Scientist: What surface does the binder cover on this target, a DUF1579 domain-containing protein from Amycolatopsis?

Colleague: A patch of strands and adjoining loops, mixing acidic, aromatic and small side chains. The structures and outcomes we discuss are all model predictions, unverified by experiment.

Scientist: The target sequence is MDTRLIGYWSDQEVHPGSPEYTELGFRADGSGWMYWASWSTEFVVHRFGWHLPAPGMLIGRLHLTVGGEWSMDGGDVTHLAEYREEVDTVVELGWAIGPGPELTLDRPLDDALGGRRFRPVEEGGTDPTPAGA

The starting antibody Fv is VH: QVQLLQSGAELVRPGSSVKISCKASGYTNKYSKNHWVKQRPGQGLEWIGQIRPETGRTHYNGNFRDKATLTADKSSSTAYMHLSSLTSEDSAVYFCARDNLGIGAFEYWGQGTLVTVSA VL: DIQMTQSPASLSVSVGETVTITCRASENIGNVLIWYQQKQGKSPQLLVYAADILEDGVPSRFSGSGSGTQYSLKINSLQSEDFGSYYCQHQSRSSSTFGAGTKLEIK

This is the structural model for those sequences.
Amino acid sequence: MDTRLIGYWSDQEVHPGSPEYTELGFRADGSGWMYWASWSTEFVVHRFGWHLPAPGMLIGRLHLTVGGEWSMDGGDVTHLAEYREEVDTVVELGWAIGPGPELTLDRPLDDALGGRRFRPVEEGGTDPTPAGA
Amino acid sequence: QVQLLQSGAELVRPGSSVKISCKASGYTNKYSKNHWVKQRPGQGLEWIGQIRPETGRTHYNGNFRDKATLTADKSSSTAYMHLSSLTSEDSAVYFCARDNLGIGAFEYWGQGTLVTVSA
Amino acid sequence: DIQMTQSPASLSVSVGETVTITCRASENIGNVLIWYQQKQGKSPQLLVYAADILEDGVPSRFSGSGSGTQYSLKINSLQSEDFGSYYCQHQSRSSSTFGAGTKLEIK
């Protein structure tokens, strides 16, 4: 089993100054999440199960989408969920980890939101998603 | 590319109502919202409200909460604005717009619908 | 509600000049600031988002800047096609506010 994907990943350092931000989490238990947020204070979370059926191939099974608005108060981010949708969507992606390390997906996990190139979240990184997502 | 086509101009009497449509064609992002904007002759832009077509959830400028009602039909990719109890102050061009959620801006605009309220 | 104070209301300038339009927010808006151009009789068109990022296809003579409560749109070496009205906008989580606009006219 290729364990290099396990961990937290962000595209913030790949696209500095971007008005949008994407983070991915891949847990060893086969669960994962995608967090997207924008400067217009919108956010979307996808929860998914994942597995690696072949070298360089990732299958994600999305089961939950939560979206809403975020706000910042004194450096703390608060999320207000406005909708929650149970889904059953399978996505199939090519993936690779190159120098850096840099994670590259051959297409975004959600085509409507983007996010294809990522760097590891440094020590102390946490799941940025709101409670209840 | 998204293109927004609005319904045609309306000439109506005070006290009546009007419903303006805005049909989207091309690729549509399910997270994006439709917005409505008022512009009186020679005046600036005034935001009326927004609707997320996927969920039907709306938010309004408080000045328009008793004036405008926003709906959407996602199967036909059409958003609607109903204006009620029309007065001469409602005479304006009304634009629909579609945001790009990733950049937070109104990236696509309809051509505008002129509403003239005349006794 | 956040208020956007845009100035000047109108400006008479010649082709080739440099123009600066300003927008002041009633509170810190965290660079959630957008600029639109509207030519007479036409729909608005997006110029700048996130305070300083140009929309694709917008000429590089346009630039946005600012932070906090103070923002500016600058047009270097004005061209004849740049005359029209300009609007700033702030979007928050459930509302949107436009500035009153700036009419840019040929001197």

Numbering runs sequentially along each chain, and residues without a VH or VL label are the target's. The start has no reliable pose. Is swapping VH arginine 57 to serine, in CDR-H2, likely to hurt binding?

Colleague: No, predicted binding stays about level. The serine hydrogen-bonds to Glu82, but we keep the starting design.

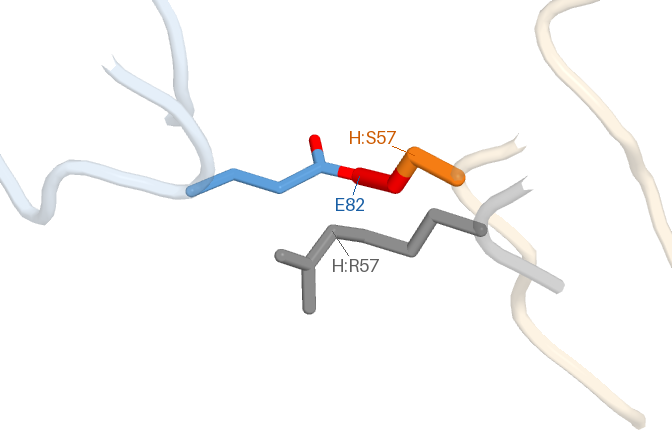
VH arginine 57 to serine near Glu82, with the old side chain gray, the new orange and the target's residues blue. These views use one predicted model apiece and draw its polar contacts as dashes; the description keeps to bonds found in a majority of the models.

Scientist: Still without a settled pose, is VH glutamate 54 to leucine, also in CDR-H2, predicted to bind more strongly?

Colleague: Yes, far more strongly in the model, and it becomes the running best. Leucine rests against Tyr83. It probably suits that ring while removing a negative charge near Glu82 and Glu85.

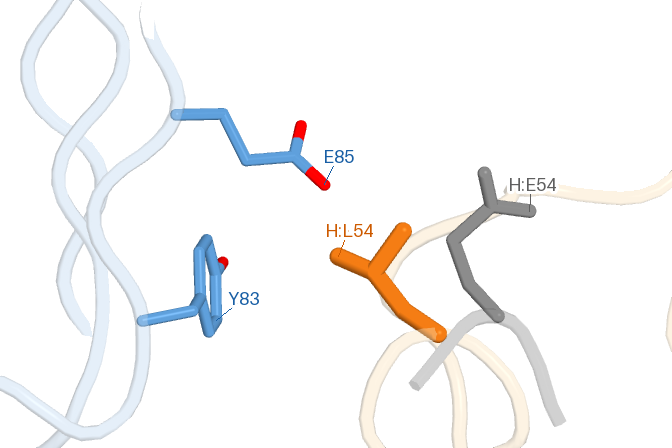
VH glutamate 54 to leucine, with Tyr83 and Glu85.

Scientist: VL Gln91, in CDR-L3, has no lasting target contact. Would I regret ordering glutamine 91 to tyrosine?

Colleague: Not really; predicted binding is essentially unchanged, so we leave it out. Tyrosine reaches Ser40 while VH Leu101 loses Trp36, perhaps an even trade.

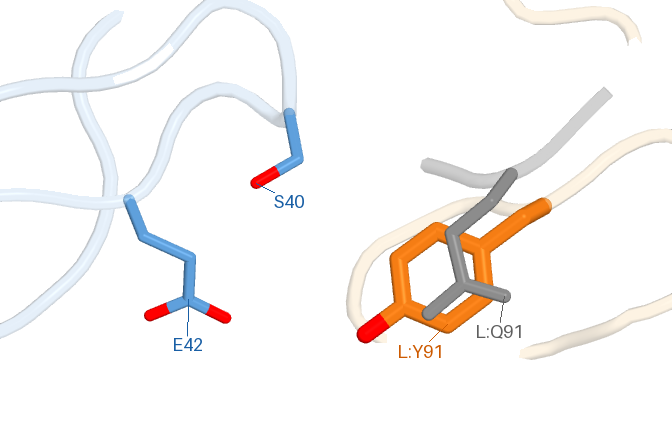
VL glutamine 91 to tyrosine, with Ser40 and Glu42.

Scientist: VH Tyr31, in CDR-H1, lies against Val44, Tyr83, Ala112 and Leu113 and hydrogen-bonds to His46 and Asp110. VH Arg57 touches Glu82. Would tyrosine 31 to glycine with arginine 57 to lysine hurt?

Colleague: Yes, predicted binding falls sharply, and the model cannot place the binder reliably. I suspect the missing ring, though the swaps come together.

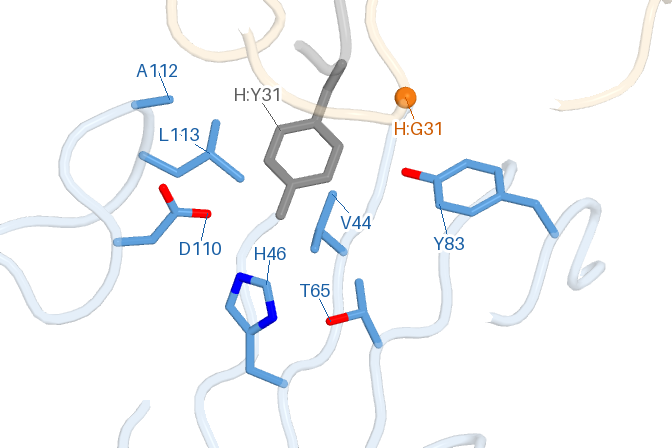
VH tyrosine 31 to glycine, with Val44, His46, Tyr83, Asp110 and Leu113.

Scientist: VH Asn29 touches Ala112 and hydrogen-bonds to its backbone; VL Gly30 has no regular contact. Does VH asparagine 29 to glutamate with VL glycine 30 to lysine beat the running best?

Colleague: No, it is predicted to be weaker. Glutamate still touches Ala112 but loses the bond, and lysine finds no partner. The lost bond or added acid could be responsible, but neither swap is isolated.

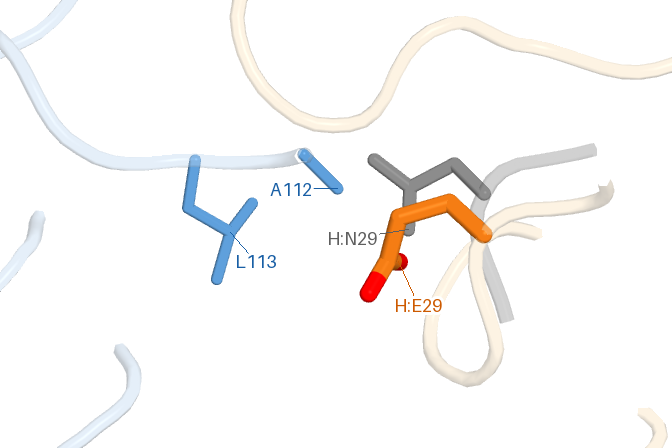
VH asparagine 29 to glutamate, with Ala112 and Leu113.

Scientist: VH Tyr27 also bonds to the Ala112 backbone. Would I regret tyrosine 27 to leucine?

Colleague: Not really; computed binding holds level, and tyrosine stays. Leucine makes no lasting contact and VL Tyr49 leaves Pro19, so those interactions seem dispensable here.

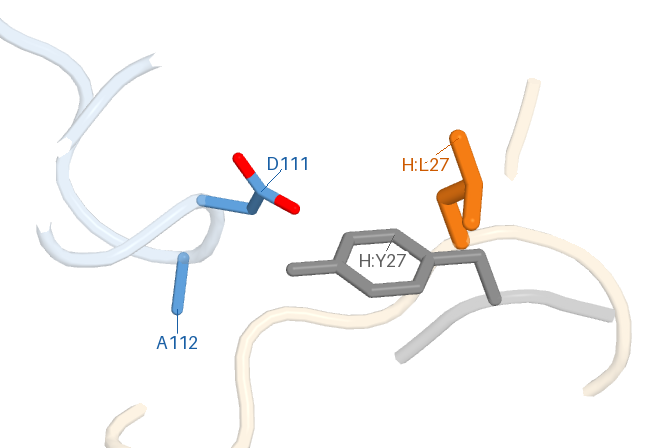
VH tyrosine 27 to leucine, with Asp111 and Ala112.

Scientist: In CDR-H3, VH Leu101 contacts Trp36 and Glu42, its backbone bonding to Ser38 and Ser40. VH Gly102 grazes Pro19, Glu20, Trp36 and Ser38. Would leucine 101 to proline with glycine 102 to arginine hurt?

Colleague: No, it should help, and this candidate becomes the running best. Arginine forms a salt bridge with Glu20 and leans on Leu113, while VL Asn31 gains Trp39. Proline only brushes its neighbors and loses the backbone bonds. The new charge pair plausibly outweighs that, though the swaps share the credit.

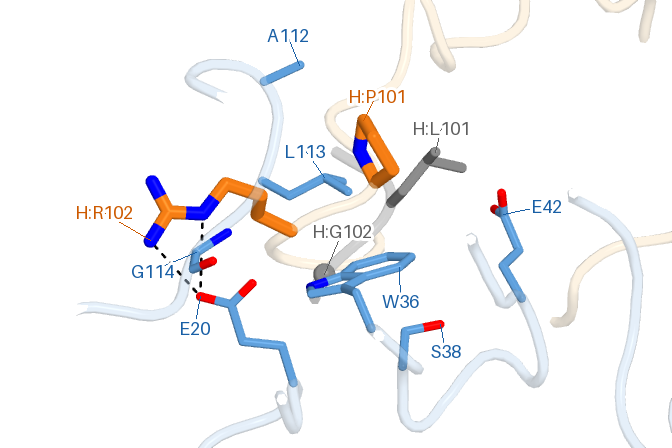
VH leucine 101 to proline and glycine 102 to arginine, with Glu20, Trp36, Glu42 and Leu113.

Scientist: VH Lys33 pairs with Glu42, as VH Arg102 does with Glu20. Is lysine 33 to tyrosine with arginine 102 to lysine a stronger candidate?

Colleague: No, far weaker by prediction. Tyrosine merely skims Glu42 and Glu82; lysine touches Glu20, Ala112 and Leu113 without a salt bridge. Losing both charge pairs likely explains it, in unknown shares.

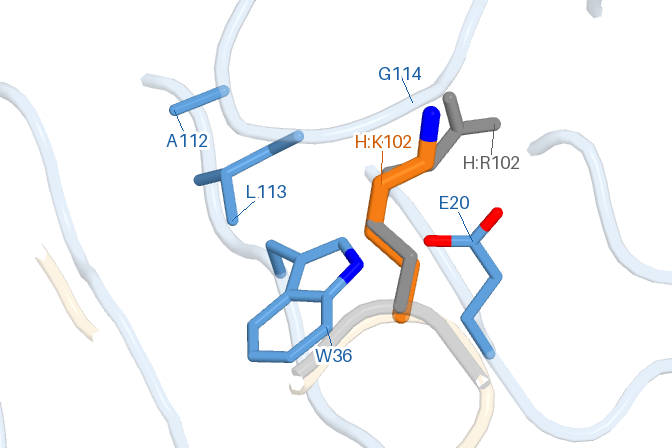
VH arginine 102 to lysine, with Glu20, Ala112 and Leu113.

Scientist: VH Tyr31 retains its contacts and now also presses on Asp110, while framework VL Tyr49 grazes Pro19. Would I regret VH tyrosine 31 to asparagine with VL tyrosine 49 to alanine?

Colleague: Probably; predicted binding gets much worse, with no dependable pose. Asparagine can hydrogen-bond but likely cannot fill the ring's space. The VL swap may contribute too.

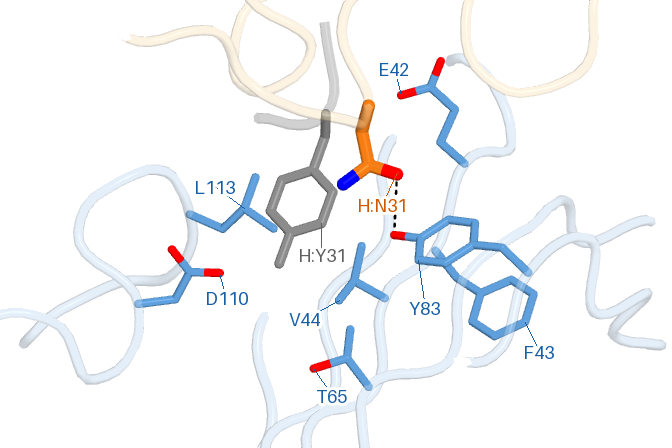
VH tyrosine 31 to asparagine, with Val44, Tyr83, Asp110 and Leu113.

Scientist: Would VH tyrosine 31 to valine, at that same site, hurt when combined with VL valine 32 to isoleucine, where valine touches Trp39?

Colleague: Yes, badly, the model predicts. Isoleucine keeps Trp39, but the binder shifts: VH Val31 meets Trp36 and Glu42, VH Arg52 and Arg57 pair with Glu69, and VH Asn29 and Thr55 lose their hydrogen bonds. Valine may be too short to anchor the earlier pose.

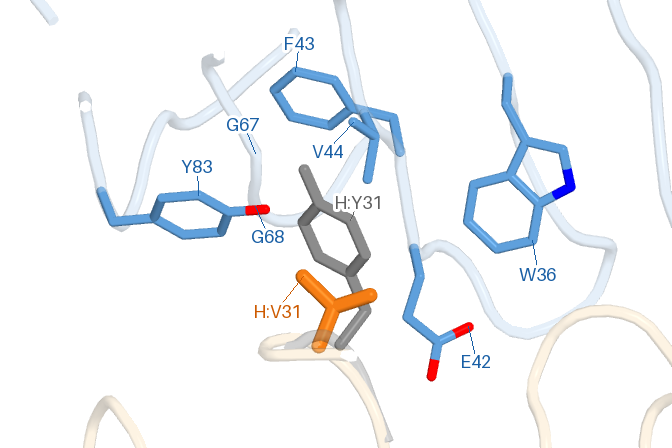
VH tyrosine 31 to valine, with the old binder laid onto the new pose, near Trp36, Glu42 and Val44.

Scientist: Is VH tyrosine 31 to phenylalanine alone stronger? It removes the hydroxyl from the residue bonding to His46 and Asp110.

Colleague: No, it is predicted to be weaker. The ring keeps Val44, Ala112 and Leu113 but loses Tyr83 and both bonds, and VH Arg52 and Thr55 lose their bonds to Glu82. The hydroxyl itself appears to matter, perhaps by positioning the ring.

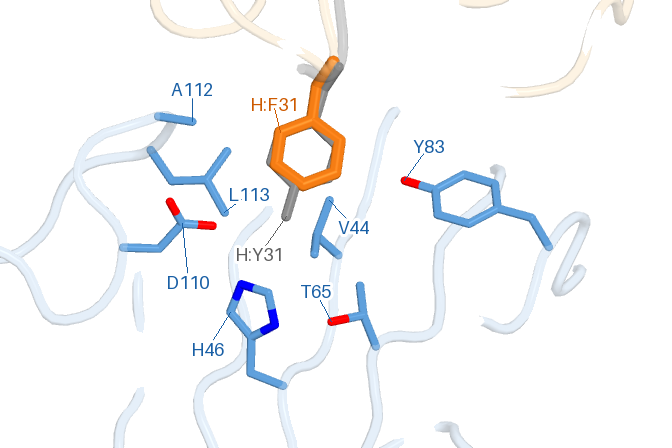
VH tyrosine 31 to phenylalanine, with Val44, His46, Tyr83, Asp110 and Leu113.

Scientist: VH Arg57 rests on Glu82 in the running best. Would I regret arginine 57 to serine in this setting?

Colleague: Not really; expected binding is about the same, and arginine stays. Serine also touches Glu82, suggesting the charge adds little here.

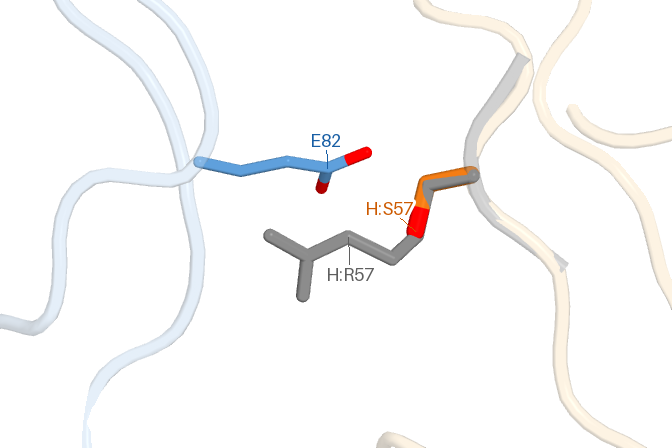
VH arginine 57 to serine, beside Glu82.

Scientist: VH Thr55 bonds to Glu82 and touches Tyr83; VL Ser92 brushes Ser40. Would VH threonine 55 to histidine with VL serine 92 to tyrosine hurt?

Colleague: No, predicted binding hardly moves, and we keep neither. Histidine retains only Tyr83, and VH Lys30 loses its salt bridge with Glu85. Meanwhile tyrosine reaches Thr41, and VL Arg93 and Ser94 gain hydrogen bonds to Thr41 and Glu69. Gains and losses may cancel.

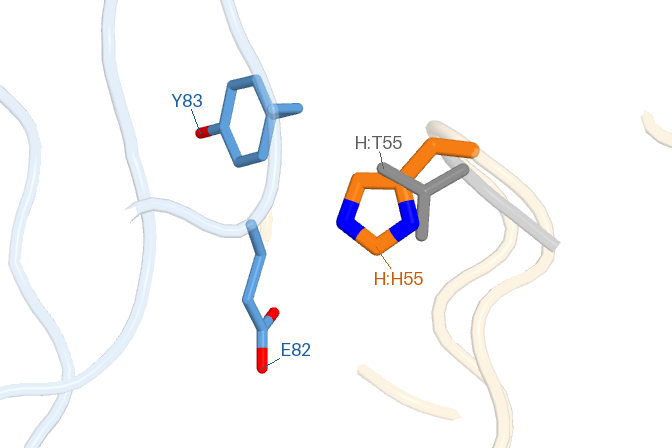
VH threonine 55 to histidine, with Glu82 and Tyr83.

Scientist: VH Arg52 bridges Glu42 and Glu82, and VH Pro101 lightly touches Trp36, Ser38 and Glu42. Is arginine 52 to glutamine with proline 101 to glycine stronger?

Colleague: No, weaker in the model. Glutamine has no lasting contact and glycine makes only glancing ones. VH Arg57 now pairs with Glu82, but VH Asn29 and Thr55 lose hydrogen bonds. The missing charge, a looser loop, or both could explain it.

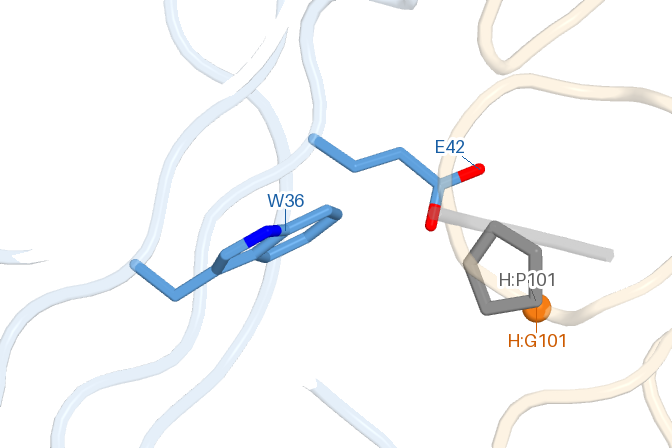
VH proline 101 to glycine, with Trp36 and Glu42.

Scientist: VL Ile53, in CDR-L2, skims Gly17 and Pro19. Would I regret isoleucine 53 to asparagine?

Colleague: Not really; predicted binding is equivalent, so isoleucine remains. Asparagine only grazes Gly17, and this edge probably contributes little.

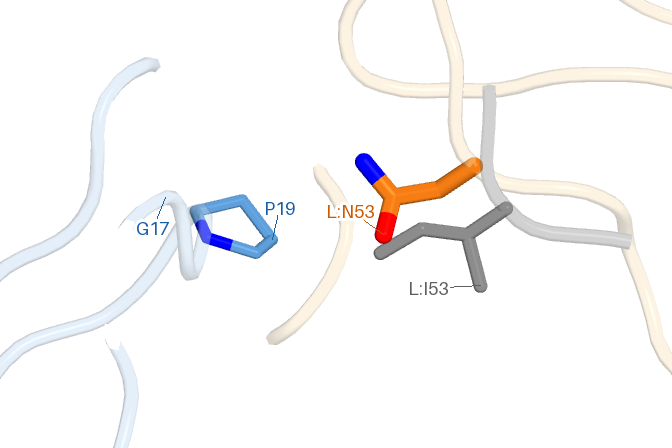
VL isoleucine 53 to asparagine, with Gly17 and Pro19.

Scientist: VH Gly104 has no regular contact, and VL Ser92 brushes Ser40. Would VH glycine 104 to serine with VL serine 92 to isoleucine hurt?

Colleague: No, it should help, and both swaps join the running best. The new serine hydrogen-bonds to Ser40, while isoleucine grazes Trp39. VH Pro101 settles against Trp36, and VL Ser94 bonds to Glu69 as VL Arg93 lets go of it. A small hydroxyl plausibly suits Ser40, though neither swap is tested alone.

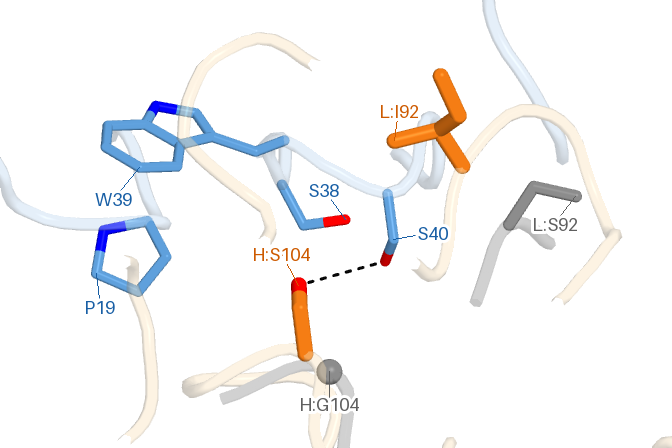
VH glycine 104 to serine and VL serine 92 to isoleucine, with Trp39 and Ser40.

Scientist: Which design is best overall?

Colleague: That last candidate, with a confidently modelled interface and far better predicted binding than the start. It carries VH Leu54, Pro101, Arg102 and Ser104, plus VL Ile92.

Its sequence is VH: QVQLLQSGAELVRPGSSVKISCKASGYTNKYSKNHWVKQRPGQGLEWIGQIRPLTGRTHYNGNFRDKATLTADKSSSTAYMHLSSLTSEDSAVYFCARDNPRISAFEYWGQGTLVTVSA VL: DIQMTQSPASLSVSVGETVTITCRASENIGNVLIWYQQKQGKSPQLLVYAADILEDGVPSRFSGSGSGTQYSLKINSLQSEDFGSYYCQHQIRSSSTFGAGTKLEIK

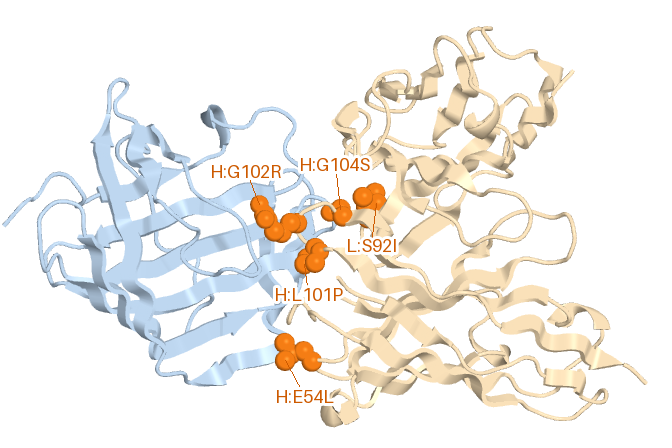
The final complex, target pale blue and binder pale orange, with side chains that differ from the start as orange spheres.

Scientist: So what does this target want?

Colleague: The predictions favor tyrosine at VH 31, its ring among Val44, Tyr83, Ala112 and Leu113 and its hydroxyl bonding to Asp110. They favor a hydrophobic side chain, leucine, at VH 54 against Tyr83, and positive charges facing the acids: VH Lys33 for Glu42, VH Arg52 for Glu42 and Glu82, and VH Arg102 for Glu20. Polar VH Asn29 and Ser104 bond to the Ala112 backbone and Ser40, while VL covers Pro19 and Trp39. Support for those charges and polar groups comes from paired swaps, so it is less certain.

VH 27 and 57 and VL 53 and 91 tolerate the swaps tried. The predictions argue against replacing VH Tyr31, even with phenylalanine, giving up those VH salt bridges, or putting glutamate at VH 54 and possibly VH 29.